Substitutions in a minibinder against UPF0434 protein EPN29_01445

The binder covers a largely nonpolar surface of the bacterial UPF0434 protein EPN29_01445, formed by a short helix and neighboring loops and edged with acidic side chains. All structures and binding outcomes here are predictions from computer models, not measurements.

Target sequence: MKVGPVLLVEDYDAEVISEELLEVLACPKCHTKVEFKEPDRLRCPQCKVVYPIVDGIPVMLIEAAKPE

Starting binder, 87 residues: MKIIKKILKLGLKLYKILKKLAKKYPEHEEDIEFQLKYAFEIGKKKVKKEVKDEKEAKKMINLLNKNYSIMIKEIKEEVKKLKKKRQ

The two are predicted to dock like this:
Amino acid sequence: MKVGPVLLVEDYDAEVISEELLEVLACPKCHTKVEFKEPDRLRCPQCKVVYPIVDGIPVMLIEAAKPE
Amino acid sequence: MKIIKKILKLGLKLYKILKKLAKKYPEHEEDIEFQLKYAFEIGKKKVKKEVKDEKEAKKMINLLNKNYSIMIKEIKEEVKKLKKKRQ
Repeated sequence: MKVGPVLLVEDYDAEVISEELLEVLACPKCHTKVEFKEPDRLRCPQCKVVYPIVDGIPVMLIEAAKPE
Repeated sequence: MKIIKKILKLGLKLYKILKKLAKKYPEHEEDIEFQLKYAFEIGKKKVKKEVKDEKEAKKMINLLNKNYSIMIKEIKEEVKKLKKKRQ
């Protein structure tokens, strides 16, 4: 049985937030855990907004939130 | 002491990211400081849950609090410096 994806997070062109770092990141609006989505976004599933990752920096600012 | 080492390494990694964010967006200091606080609170909860010896857990929590205080002070000083420049 083949185990899941090996190319998704670590293998694409841009630096990405590690899974361990995701465990300590929170949405600045509602304070719930965010998820990594798309090649360069962090998503708050509760607020249904995304925050950009710019030059490897997660821009977790209320004003940077965009609707998904 | 392996759990505390992991928590502090992650805290340092996050601190470096947040310091870069503070340099770019000093007007958003509150959101930046929240992220650091959140991370250290998670770290302290992990210590309380996983470290059985109360004396050891307290020592680890004190160490986390000290590191957090140093990091938040450094972020505040960086933001203060940048706000003076904008004045």

The binder's first helix lies along target E20, L21, V24, I57 and P58. A connecting loop reaches target L61 and E63, and the second helix covers target V24 to A26, P28, H31 and M60 to I62. Each trial modifies the reference, the best design so far, and is compared with it. Substitutions always refer to the binder.

Trial 1. K13I replaces a first-helix lysine that grazes target S18, and Y38Q replaces a second-helix tyrosine resting on target V24, L25 and A26. The pair is expected to weaken binding greatly. The model cannot place the variant reliably. Losing the ring over this nonpolar patch may be costly, but the two effects cannot be separated.

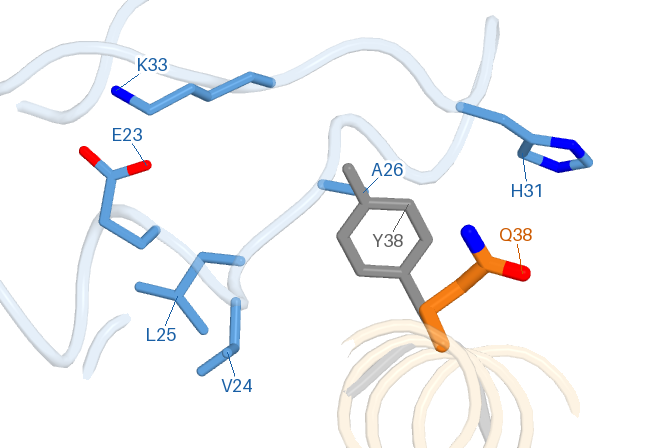
Y38Q near target V24, L25 and A26, with the old side chain gray, the new one orange and target residues blue. These views use one predicted model apiece and draw its polar contacts as dashes; the discussion ignores those that don't recur across predictions.

Trial 2. H28N changes a loop histidine that contacts target L61 and hydrogen-bonds to target E63. Following H28N, the binder is predicted to bind more strongly, and this variant becomes the reference. Asparagine keeps both the L61 contact and the hydrogen bond. Its compact amide may fit beside the carboxylate more easily than a ring does.

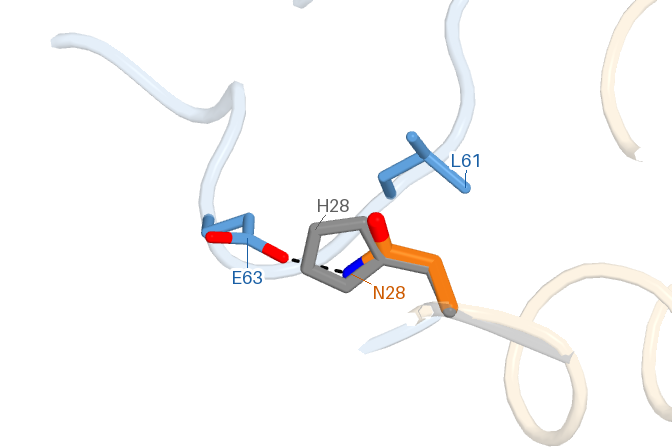
H28N beside target L61 and E63.

Trial 3. D31I removes a second-helix aspartate that touches target P28, L61 and I62 and hydrogen-bonds to the I62 backbone. In the model, D31I severely impairs binding. Isoleucine touches only I62, while binder F34 loses target P28 and binder Q35 loses target M60. The carboxylate likely accepts a hydrogen bond from a backbone NH and so positions the helix, which a hydrocarbon side chain cannot do.

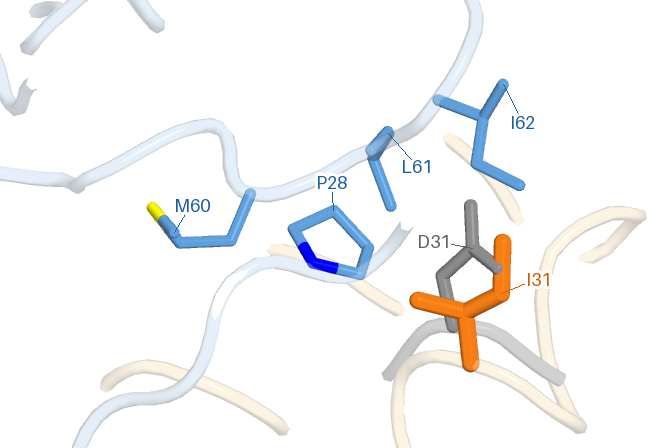
D31I among target P28, M60, L61 and I62.

Trial 4. N28L replaces the loop asparagine that contacts target L61 and hydrogen-bonds to target E63. With N28L, predicted binding suffers badly, and no dependable complex emerges. Leucine is similar in size but cannot donate a hydrogen bond, which suggests that E63 needs a polar partner here.

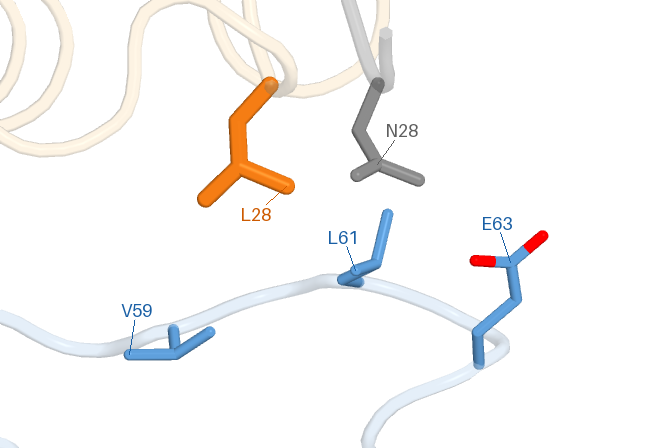
N28L near target V59, L61 and E63.

Trial 5. L10Y, N28I and F34S are made together. Binder L10 lies against target E20, L21 and V24, binder N28 meets target L61 and E63, and binder F34 covers target A26, P28 and H31. As a result of these substitutions, computed affinity decreases sharply. The binding position becomes uncertain. By analogy with N28L, losing the donor at 28 could be enough, so little is learned about the other two sites.

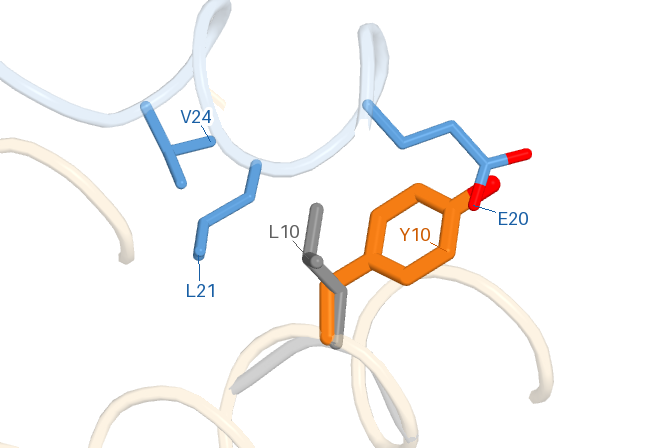
L10Y near target E20, L21 and V24.

Trial 6. L12Y changes a residue with no lasting target contact, K13R a lysine that here touches target D13 and hydrogen-bonds to the target Y12 backbone, and F34D the ring over target A26, P28 and H31. According to the prediction, this variant binds worse than the reference. The new tyrosine stays free, and the arginine only brushes target S18 and E20. Binder D34 hydrogen-bonds to target H31 but gives up A26 and P28. Nearby, binder D31 loses target P28, and binder Y38 trades target L25 for H31. Reduced nonpolar coverage plausibly outweighs a new salt bridge from binder K24 to target D55, though no substitution is isolated.

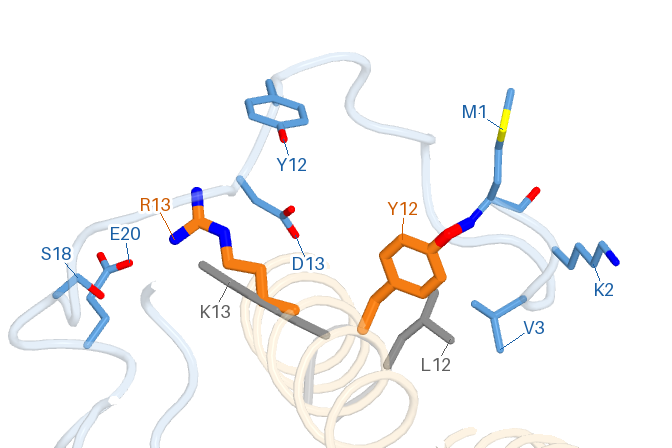
K13R and L12Y near target Y12, D13, S18 and E20.

Trial 7. L12Y is combined with L21Y and Q35V. Binder L12 makes no regular contact, binder L21 sits against target I57 and V59, and binder Q35 touches target M60 and hydrogen-bonds to the target A26 backbone. The combination is expected to weaken binding drastically. The variant finds no well-defined position. Tyrosine may crowd the strip at I57 and V59, and valine cannot form glutamine's hydrogen bond; either could be responsible.

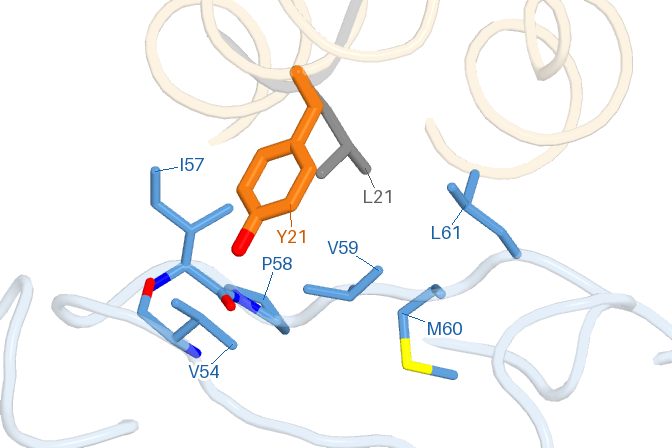
L21Y near target I57, P58, V59 and L61.

Trial 8. L10I reshapes the first-helix leucine lying against target E20, L21 and V24. Following L10I, the modeled binder holds the target about as strongly as before, and the reference stays. Isoleucine keeps E20 and V24 but loses target L21, so that contact appears dispensable at this position.

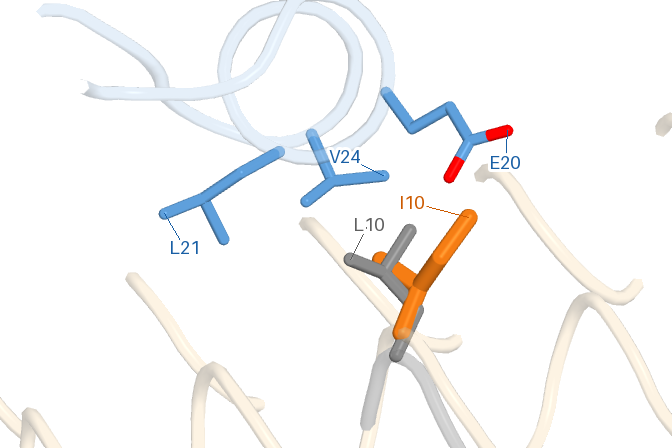
L10I beside target E20, L21 and V24.

Trial 9. L14M changes a first-helix leucine touching target L21, and V79I changes a third-helix valine away from the interface. The pair probably improves binding, according to the model, and both enter the reference. Binder M14 reaches target V24 and L25, while binder I79 still makes no contact. Methionine's longer, flexible chain may suit this nonpolar face of the target helix, although an indirect effect of V79I remains possible.

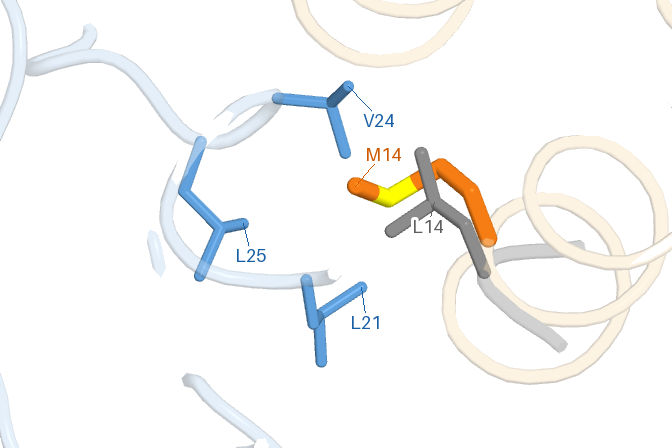
L14M beside target L21, V24 and L25.

Trial 10. K6R changes a first-helix lysine without a steady partner, and Y25H changes a loop tyrosine resting on target V59 and L61. Predicted binding is essentially unaffected, and neither is kept. Binder R6 forms a salt bridge with target E20, while binder H25 retains only target L61. The changes may offset each other, or both may matter little.

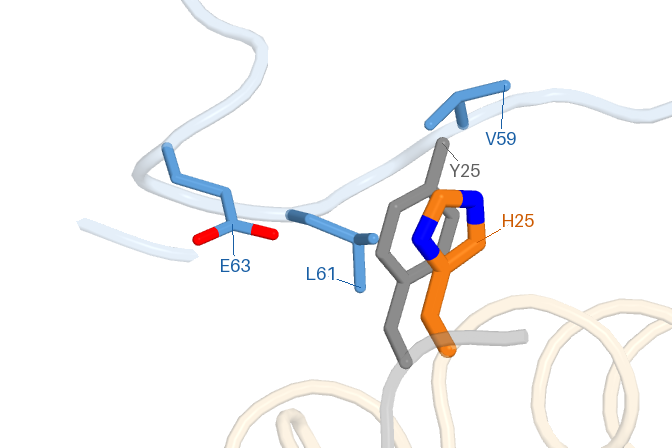
Y25H near target V59, L61 and E63.

Trial 11. K16R and K19M replace first-helix lysines that do not regularly touch the target, while Y38H replaces the tyrosine over target V24, L25 and A26. As a result, computed affinity increases, and all three are carried forward. Binder H38 keeps target V24 and A26, R16 grazes target A14, and M19 stays clear. Binder K13 gains a hydrogen bond to the target V16 backbone. The smaller ring may let the binder settle more closely, but no single substitution can be credited.

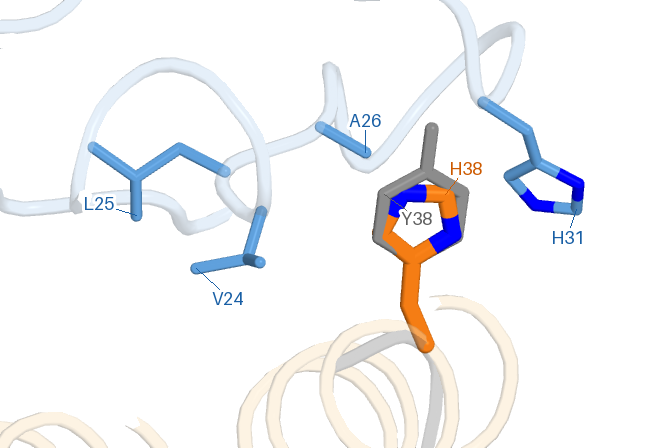
Y38H near target V24, L25, A26 and H31.

Trial 12. Y25H alone replaces the loop tyrosine on target V59 and L61. According to the prediction, the variant binds much like the reference, which stands. Histidine keeps L61 but not V59, and binder E27 comes near the like-charged target E63. A smaller ring seems sufficient here, which also suggests that the salt bridge in trial 10 adds little.

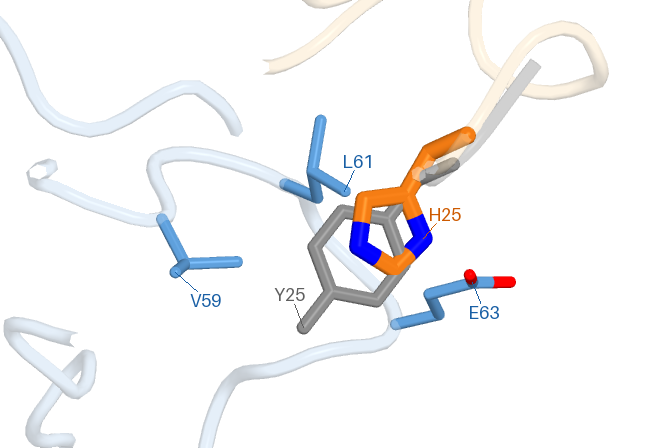
Y25H beside target V59, L61 and E63.

Trial 13. R16Q replaces the arginine that lightly touches target A14. It is expected to leave binding roughly as is, and is not adopted. Glutamine makes no persistent contact. The arginine's charge and reach therefore seem an unlikely source of the gain in trial 11.

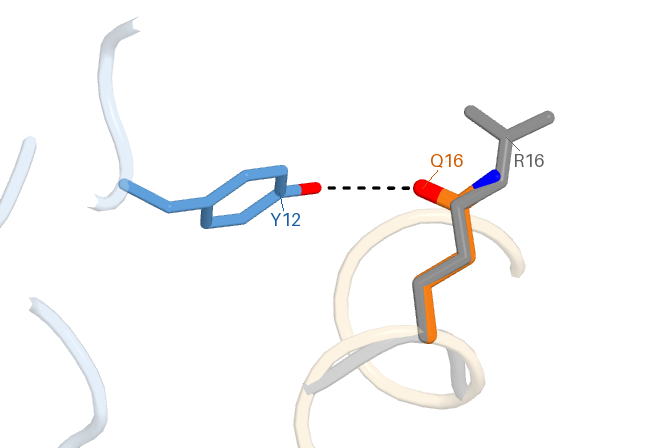
R16Q shown with target Y12.

Trial 14. K20M replaces a first-helix lysine that forms a salt bridge with target E15 and lies against target I57. Following K20M, modeled binding is about as strong as before, so the lysine stays. Methionine preserves the I57 contact without the salt bridge. Binder K13 also loses its bond to target V16, and binder L21 loses target L61. These contacts may contribute little, or methionine's nonpolar chain may compensate.

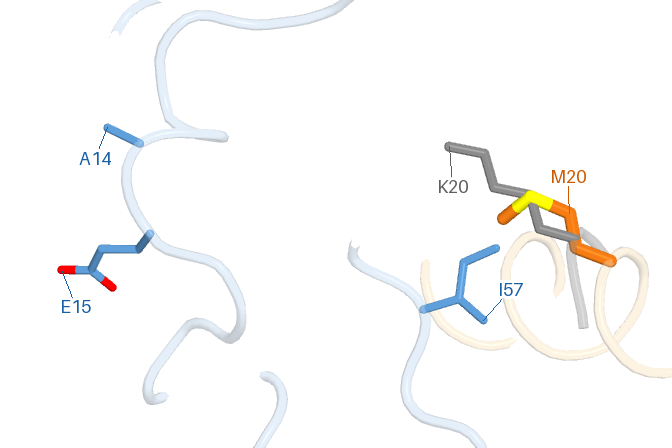
K20M near target A14, E15 and I57.

Trial 15. Y15V, L21Y and I42L are made together. Binder Y15 has no steady contact, binder L21 rests on target I57, V59 and L61, and binder I42 touches target V24 from the second helix. The model indicates that the set probably impairs binding severely, and it yields no trustworthy placement. L21Y is shared with trial 7, strengthening the suspicion that tyrosine is too bulky here, though it is never tested alone.

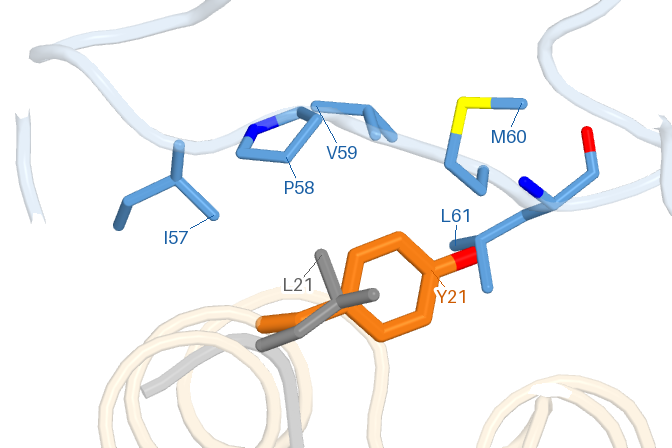
L21Y near target I57, V59, M60 and L61.

Trial 16. L10K replaces the leucine against target E20, L21 and V24, and D31A removes the aspartate that contacts target L61 and hydrogen-bonds to the target I62 backbone. With this pair, predicted binding suffers heavily. Binder K10 keeps E20 and forms a salt bridge with target E23, while A31 only skims target M60 and L61. Binder M14 gains target L21, but binder H38 loses target V24 and binder K13 loses target V16. Given D31I, the missing bond to I62 is the likelier cause, although the lysine may contribute.

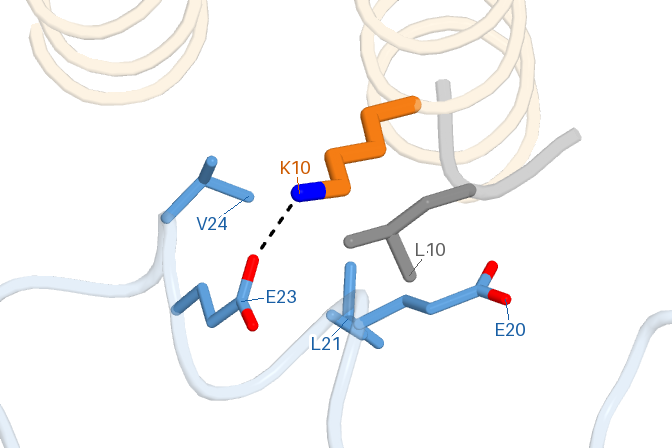
L10K near target E20, L21, E23 and V24.

Trial 17. Y25H, at the tyrosine on target V59 and L61, is paired with E54K, a charge reversal in the third helix away from the target. Computed affinity holds about level, and the reference is retained. Histidine again keeps only L61, and binder K54 finds no partner. Binder K13 loses its bond to target V16, again suggesting that this bond is optional.

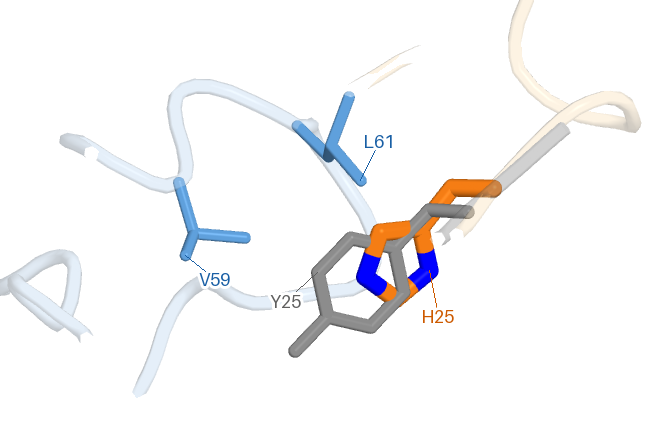
Y25H beside target V59 and L61.

Trial 18. L10T, K13Q and Y25H are combined. Binder L10 touches target E20, L21 and V24, binder K13 meets target A14 and the V16 backbone, and binder Y25 covers target V59 and L61. According to the prediction, the variant binds about as well as the reference, and it is not kept. Binder T10 retains only target V24, Q13 brushes target S18, and H25 keeps target L61. Binder M14 picks up target L21, perhaps compensating for the smaller threonine, while binder H38 loses target V24. All three substituted sites appear fairly tolerant.

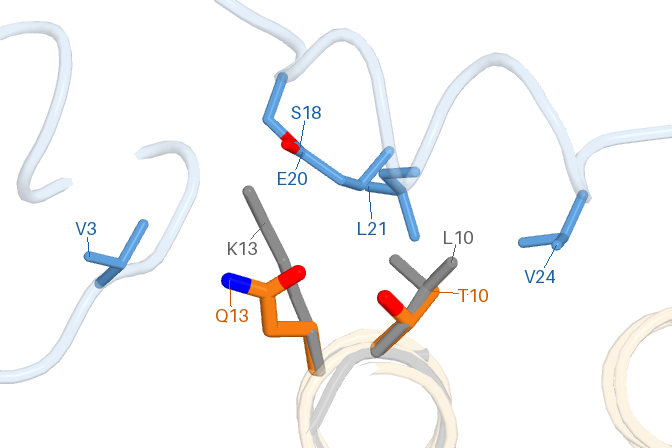
L10T and K13Q near target S18, E20, L21 and V24.

The best design is the reference from trial 11, carrying L14M, K16R, K19M, H28N, Y38H and V79I. Its interface is modeled with confidence, and it is predicted to bind far better than the starting design.

Final binder: MKIIKKILKLGLKMYRILMKLAKKYPENEEDIEFQLKHAFEIGKKKVKKEVKDEKEAKKMINLLNKNYSIMIKEIKEEIKKLKKKRQ

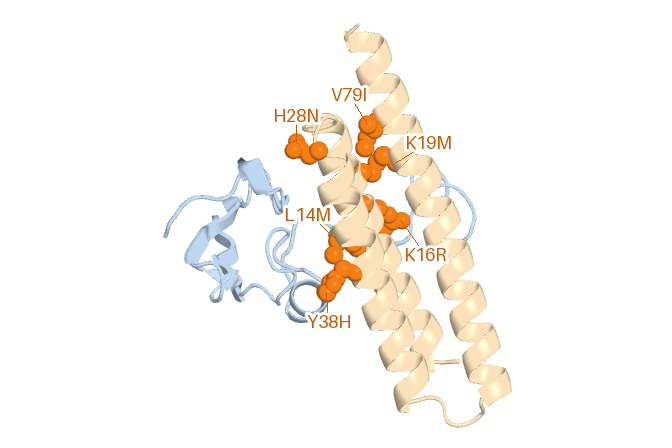
The final complex, with the target pale blue, the binder pale orange and side chains that differ from the start as orange spheres.

The predictions most clearly favor two polar anchors on the binder: a hydrogen-bond donor at 28 facing target E63, with asparagine preferred to histidine, and aspartate at 31 against the target I62 backbone. Every nonpolar replacement at either site accompanies a large predicted loss.

Around these anchors, the models favor close, mostly nonpolar coverage, although the evidence comes from combined substitutions. Binder M14 and H38 suit the target's V24 to A26 patch, binder L21 fits target I57, V59 and L61, and binder F34 covers target A26, P28 and H31. Binder Q35 adds a hydrogen bond to the target A26 backbone. Tyrosine at 21, serine or aspartate at 34, valine at 35 and glutamine at 38 appear only in poorer designs and are best avoided.

Binder positions 10, 13, 16, 20 and 25 allow some variation, though tyrosine and lysine at 10 and isoleucine and arginine at 13 remain suspect. Extra salt bridges to the target's acidic rim bring no evident predicted benefit, and do not appear to make up for a lost anchor.